# Minibinder design against a cysteine hydrolase family protein from Rosenbergiella epipactidis

Target sequence: MFLLPEDTQVIFCDMHQPLINQSVTMSPSALAINNTVLAELCAHFHLTTSFLTVPVSEEPAGVIDSLKFLQTSINTFHRFDANPFEDTSFVDQLNRQPEKTIVISGFSTEIGVMFTALGALRRGYRVIIAIDAVGSRSTRTENAVINTLTSVGVQILPLATIAVSLESDFSTPIGKKVLSCIGRIKQ

Starting binder sequence: MSDEELERYFLEQLEYLLRRIKRRLEFYRSNPDITAQDRAYFLKQLEEFAEALKAFVKFEEELQR

This is the structural model for those sequences.
Amino acid sequence: MFLLPEDTQVIFCDMHQPLINQSVTMSPSALAINNTVLAELCAHFHLTTSFLTVPVSEEPAGVIDSLKFLQTSINTFHRFDANPFEDTSFVDQLNRQPEKTIVISGFSTEIGVMFTALGALRRGYRVIIAIDAVGSRSTRTENAVINTLTSVGVQILPLATIAVSLESDFSTPIGKKVLSCIGRIKQ
Amino acid sequence: MSDEELERYFLEQLEYLLRRIKRRLEFYRSNPDITAQDRAYFLKQLEEFAEALKAFVKFEEELQR
Repeated sequence: MFLLPEDTQVIFCDMHQPLINQSVTMSPSALAINNTVLAELCAHFHLTTSFLTVPVSEEPAGVIDSLKFLQTSINTFHRFDANPFEDTSFVDQLNRQPEKTIVISGFSTEIGVMFTALGALRRGYRVIIAIDAVGSRSTRTENAVINTLTSVGVQILPLATIAVSLESDFSTPIGKKVLSCIGRIKQ
Repeated sequence: MSDEELERYFLEQLEYLLRRIKRRLEFYRSNPDITAQDRAYFLKQLEEFAEALKAFVKFEEELQR
């Protein structure tokens, strides 16, 4: 098995509707659906999850509704710095989690996603980007970020590969849920 | 889902939760200065396990009716 559920955690970056509405490289709808699929996988495997949030416009905007079922007061980290590793609460919590593999998703590939990935890699984590669950305002920008992240050792994997890496036997009840999740991924 | 498939699903859920609890207990054994935040996370894991266990017990009781 490529991924162990008990050694894997997922970080959802800044999945606020006003921000993801700016996504071009994945449509806002596809980005929302694919992050919802990832969240359901987290629920099926009881993966540790964290939500990073930032201020959005003049009103408080939470993460998109489809992700809220995983969100708690202890796994949500609101920050003003683009780099989440400048947020003491997030860093402290991350240091107290035993999982050594981090899957990162959300918006934007060049800001929240990139800084989360680089900071985690620097701290010795195995870092995976769910490529079809991240998005950016620019294809050129996203390509440059992915090239940079790959060059420093971040793994870039599609959601389907991540899902199968958690459970590859489609005959089991969980495996059937994995297969169902894969069928819902948008391109 | 058949009753047999649903039962296996509940058992898989319990197994995943138990492996996570074991992993966290191993971490705390190696890091004995347990913080209030550590306790909150562990309590959350225990609550998730308790809910999964209650769901399984309820399912088994319904099968016996």

All structures and outcomes below were computed rather than measured, and the effects of mutations were judged at the predicted interface.

## 1. D38→Y

D38→Y, in binder helix 2, was predicted to weaken binding. The aspartate had formed a salt bridge with target R96, which neutral tyrosine cannot supply. The variant could not be placed reliably on the target, so the lost charge pair was only a possible cause. The starting design remained the current lead.

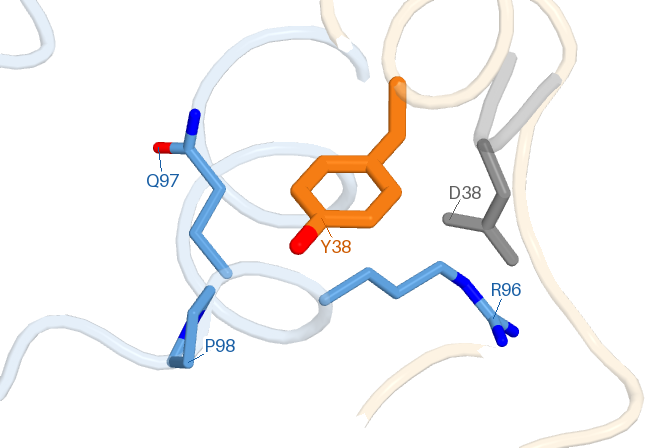
D38→Y near target R96, Q97 and P98, with the old side chain gray, the new one orange and target residues blue. Throughout, dashed lines are the polar contacts of just the one model drawn; only those that persist from model to model count as bonds in the text.

## 2. R24→Y

With R24→Y in helix 1, the modelled interaction became much weaker. Arginine had hydrogen-bonded to target Q97 and the backbone of R96, perhaps using a reach and flexibility that tyrosine lacks. No dependable binding mode emerged to confirm this, and R24 was retained.

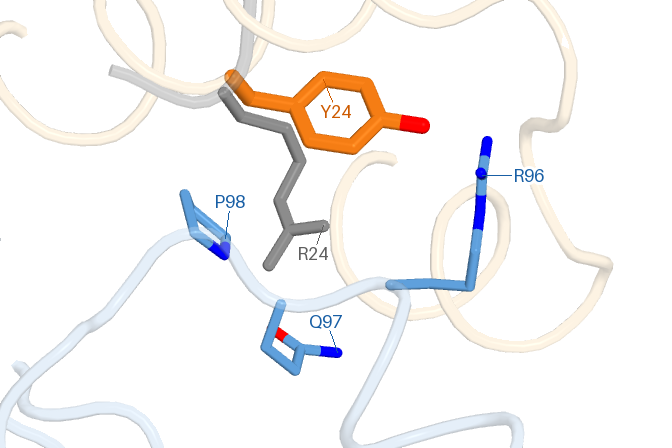
R24→Y, overlaid on the earlier design's pose, with target R96, Q97 and P98.

## 3. R20→K

R20→K, in helix 1, gave a predicted gain. Like arginine, lysine lay against target H46 and hydrogen-bonded to its backbone. It also added packing against target E6, a hydrogen bond to T48 and a salt bridge with E99. Its compact charged tip probably fitted better among these polar loop residues. This variant became the current lead.

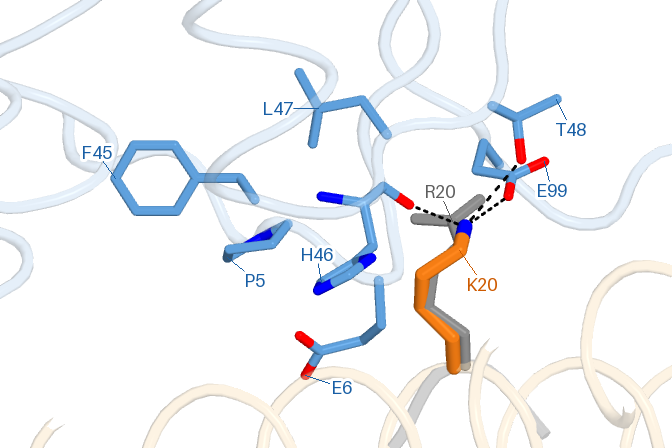
R20→K among target E6, H46, T48 and E99.

## 4. R8→Y

R8→Y, in helix 1, scored level with the current lead. Tyrosine preserved the contact with target P173 and extended it to T172, but the extra packing brought no evident benefit. The mutation was not adopted.

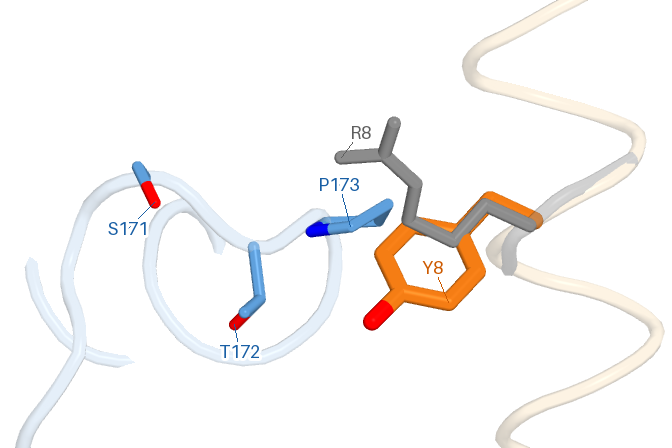
R8→Y beside target S171, T172 and P173.

## 5. Y16→I

Y16→I, in helix 1, was predicted to strengthen binding and was carried forward. Tyrosine had touched target P5, F45 and I174, whereas isoleucine rested against F45 and H46. The smaller, branched side chain may have sat more snugly beside these rings, outweighing the contacts given up.

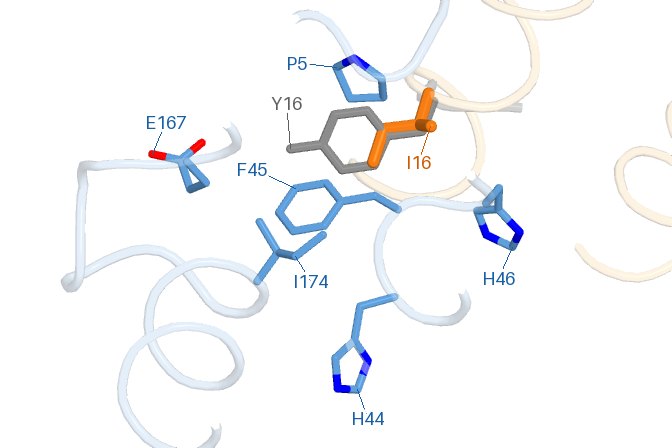
Y16→I with target P5, F45, H46 and I174.

## 6. Y41→F

Y41→F, in helix 2, left predicted binding essentially unchanged. Removing the hydroxyl eliminated a hydrogen bond to the backbone of target I74, and contact with Q97 also disappeared. The ring still lay against I74 and Q93, which apparently sufficed in this background. The current lead kept Y41.

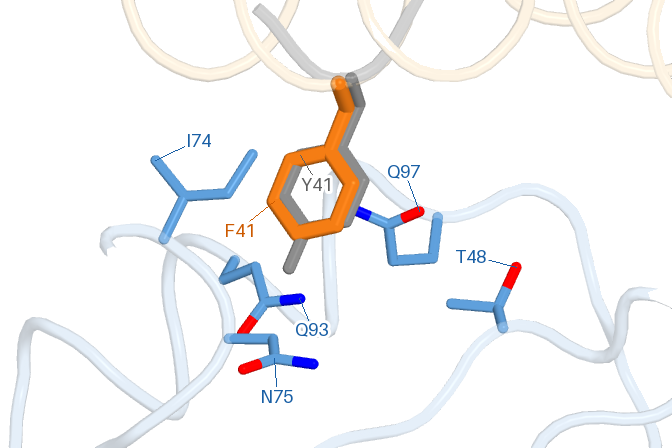
Y41→F near target I74, Q93 and Q97.

## 7. Q13→E and R19→Q

Together, Q13→E and R19→Q in helix 1 produced a predicted loss. Glutamate kept the contacts with target H46 but, lacking glutamine's amide donor, lost the hydrogen bond to the H44 backbone. Q19 still touched target E6 but could not form arginine's salt bridge. Either change could have contributed, and both were discarded.

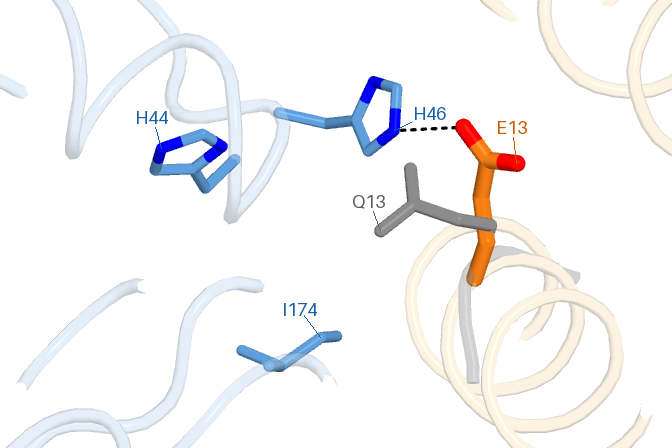
Q13→E with target H44, H46 and I174.

## 8. D33→G and Q37→E

The variant combining D33→G in the binder loop with Q37→E in helix 2 scored about the same as the current lead. The backbone hydrogen bond from position 33 to target R96 gave way to a faint contact. Glutamine had packed against target Q93, while glutamate only grazed I74 and Q93. Binder K20 also lost its hydrogen bond to target T48. These interactions seemed dispensable, but the pair was not kept.

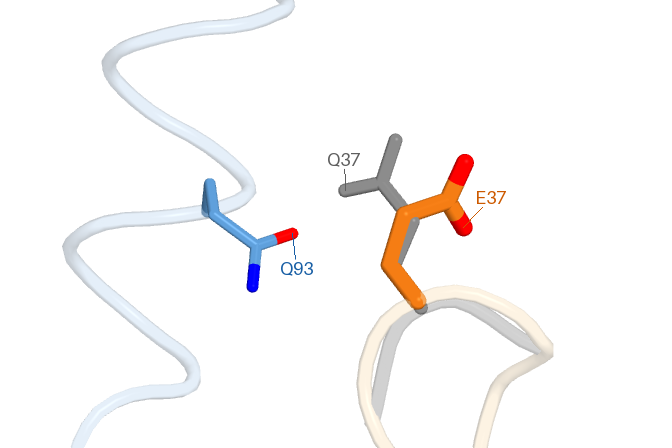
Q37→E beside target Q93.

## 9. R19→K

R19→K, in helix 1, had no appreciable effect on the modelled interaction and was set aside. Lysine stayed against target E6 without arginine's salt bridge. That bridge therefore appeared to matter little, pointing tentatively to Q13→E in variant 7, although lysine kept a charge that glutamine had removed.

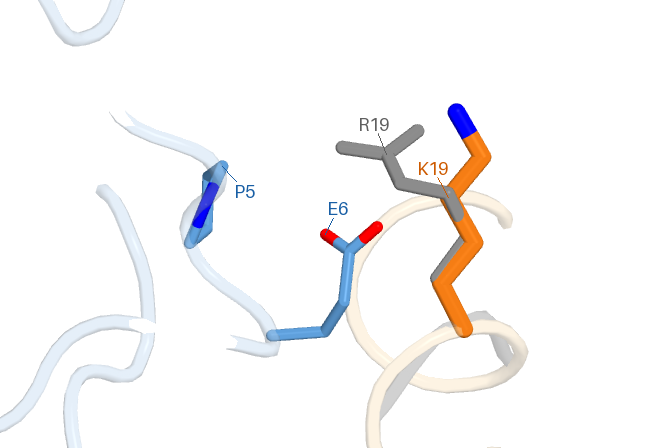
R19→K next to target P5 and E6.

## 10. F42→L and F49→Y

F42→L and F49→Y, both in helix 2, were together predicted to stabilize the complex. Neither position touched the target consistently, before or after, so direct contacts did not explain the gain. Elsewhere, binder K20 exchanged its hydrogen bond to target T48 for one to the P5 backbone. Altered packing within the binder may have adjusted its fit, though neither mutation could be credited alone. Both entered the current lead.

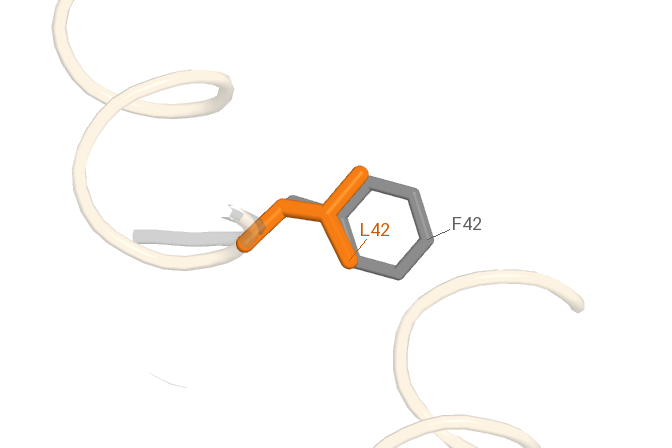
F42→L, with no target residue close enough to be drawn.

## 11. Y41→F

Repeated on the updated lead, Y41→F was predicted to destabilize the complex. Here the tyrosine had hydrogen-bonded to target Q93 as well as to the I74 backbone. Phenylalanine lost those bonds while still lying against I74, Q93 and Q97. Binder A40 also lost contact with I74, and K20 switched from target P5 back to T48. The hydroxyl's added role may explain why its removal cost more than in variant 6. Y41 stayed.

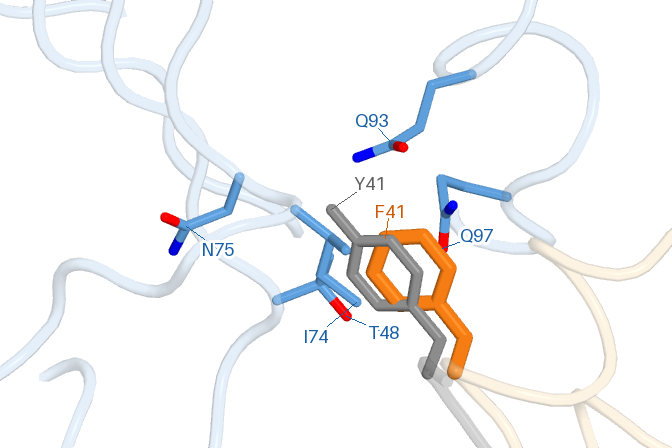
Y41→F with target I74, N75, Q93 and Q97.

## 12. K58→R

K58→R, in helix 2, brought neither a predicted gain nor a loss. The charge was conserved, and neither side chain engaged the target steadily. A backbone hydrogen bond appeared between binder P32 and target R96 without evident benefit, and the current lead was unchanged.

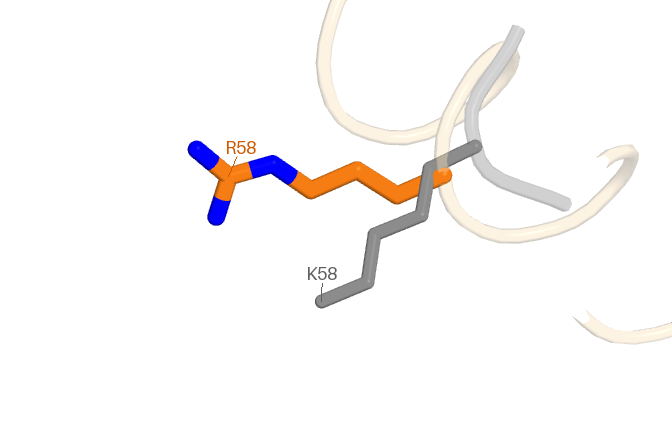
K58→R, with no target residue within drawing range.

## 13. R8→M and A52→L

R8→M in helix 1 and A52→L in helix 2 jointly left the modelled interaction about as strong as before. Methionine replaced arginine against target P173, position 52 still made no lasting target contact, and binder Y9 gained contact with target I174. As in variant 4, position 8 seemed not to need a charge. Neither mutation was retained.

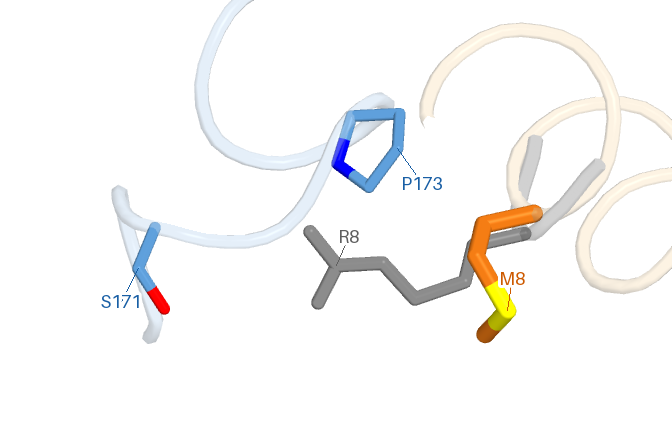
R8→M near target S171 and P173.

## 14. E12→Q and Y41→F

E12→Q in helix 1, paired with Y41→F, scored below the current lead and was dropped. Glutamine kept glutamate's packing and backbone hydrogen bond with target I174 but lost contact with P173. F41 again lacked the hydrogen bonds to target I74 and Q93. The binder's K20, N31 and A40 also lost their respective links to target P5, R96 and I74. Because Y41→F alone had been unfavorable on this lead, the effect of E12→Q remained unclear.

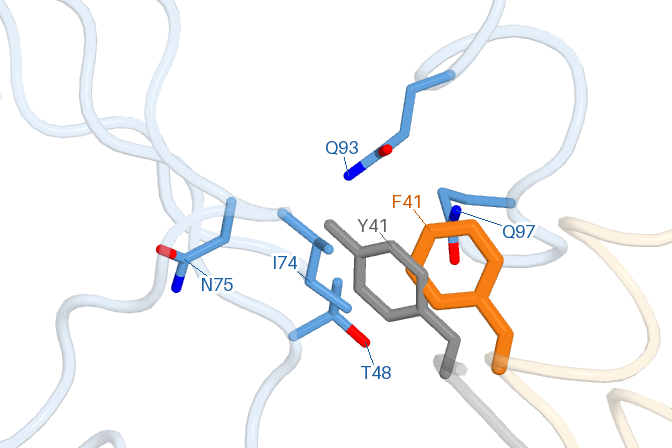
Y41→F alongside target I74, Q93 and Q97.

## 15. Y9→L and L46→I

Y9→L in helix 1 and L46→I in binder helix 2 caused a large predicted loss and were not kept. Leucine touched target P173 and K177, as tyrosine had, and binder position 46 had no stable target contact in either form. However, binder Q13 lost packing on target H46, K20 its bond to the P5 backbone, and A40 its contact with I74. These scattered losses suggested a shifted fit, arising from the smaller side chain at 9, the β-branched one at 46, or both.

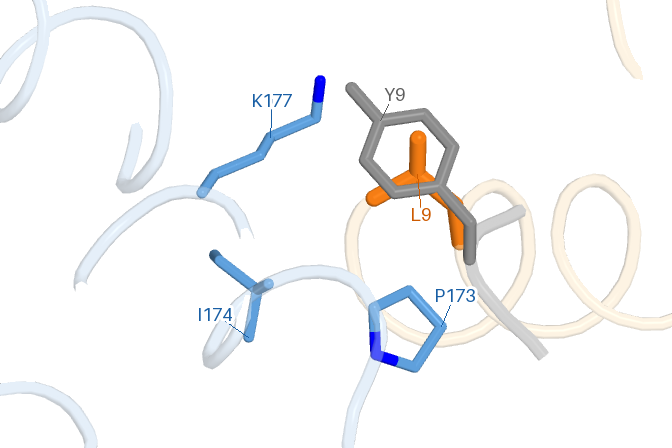
Y9→L with target P173, I174 and K177.

## 16. I16→V

The modelled interaction weakened with I16→V in helix 1. Valine touched the same target residues, F45 and H46, but being one carbon smaller probably filled the space less well. Taken with variant 5, this suggested a preference for intermediate size, and I16 was retained.

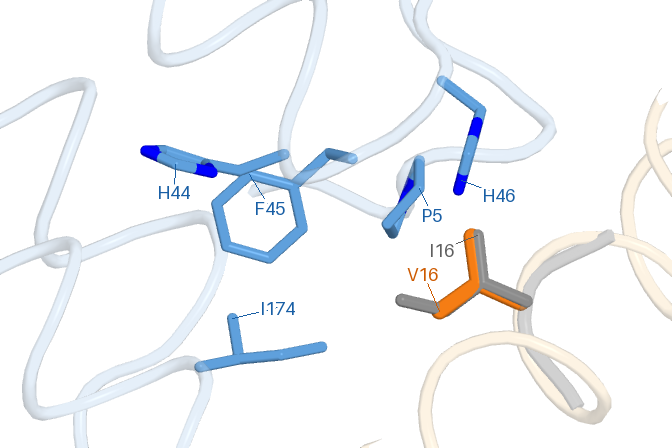
I16→V beside target F45 and H46.

## 17. R24→N and Y41→F

R24→N in helix 1, combined with Y41→F, scored far below the current lead and was rejected. Arginine had hydrogen-bonded to target Q97 and lain against P98, contacts that the shorter asparagine might not reach. The variant's placement was too uncertain to assign new contacts at either position. The loss exceeded that of Y41→F alone and echoed variant 2, suggesting an important role for R24.

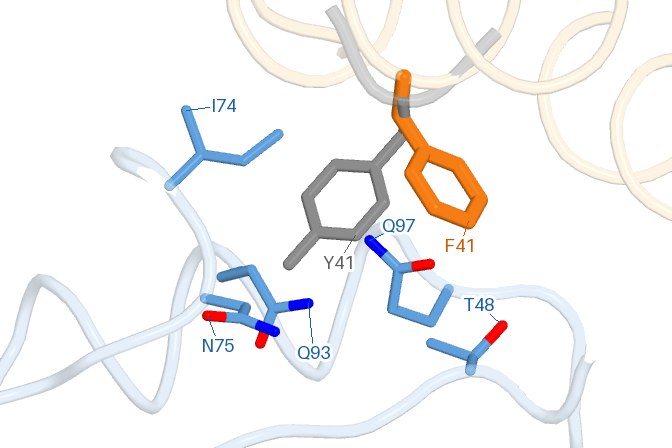
Y41→F, overlaid on the earlier design's pose, with target I74, Q93 and Q97.

## Final design and target preferences

The best design was variant 10, which carried Y16→I, R20→K, F42→L and F49→Y and was predicted to bind much more strongly than the starting design, with a confidently modelled interface.

Final binder sequence: MSDEELERYFLEQLEILLRKIKRRLEFYRSNPDITAQDRAYLLKQLEEYAEALKAFVKFEEELQR

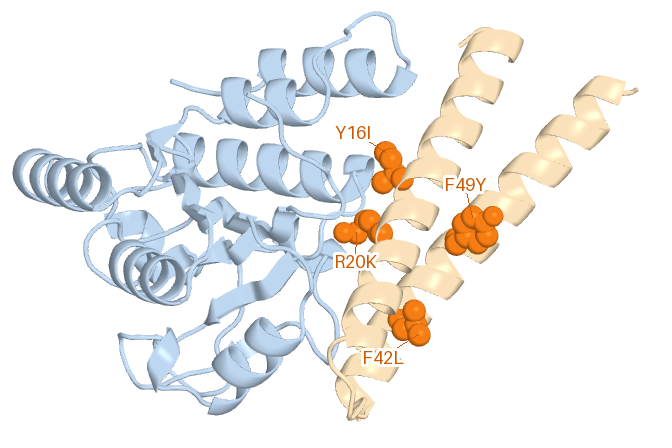
The final complex, with the target pale blue, the binder pale orange and side chains that differ from the start as orange spheres.

On binder helix 1, the predictions favored a medium-sized hydrophobic residue at 16, with isoleucine against target F45 and H46, and lysine at 20, reaching target E99 and nearby backbone groups. They also favored arginine at 24, beside target Q97 and P98. On helix 2, they favored aspartate at 38, opposite target R96, and tyrosine at 41, whose ring and hydroxyl engaged target I74 and Q93. Binder L42 and Y49 were favored as a pair despite making no steady target contact.

Binder positions 8 and 58 tolerated the substitutions tested, and 19 accepted lysine. Evidence for keeping Y9 against target P173 and K177, E12 against I174, and Q13 against H44 and H46 came only from paired mutations. The predictions argued against replacing R24 or D38, placing tyrosine or valine at 16, combining Y9→L with L46→I, or removing the Y41 hydroxyl from the final design.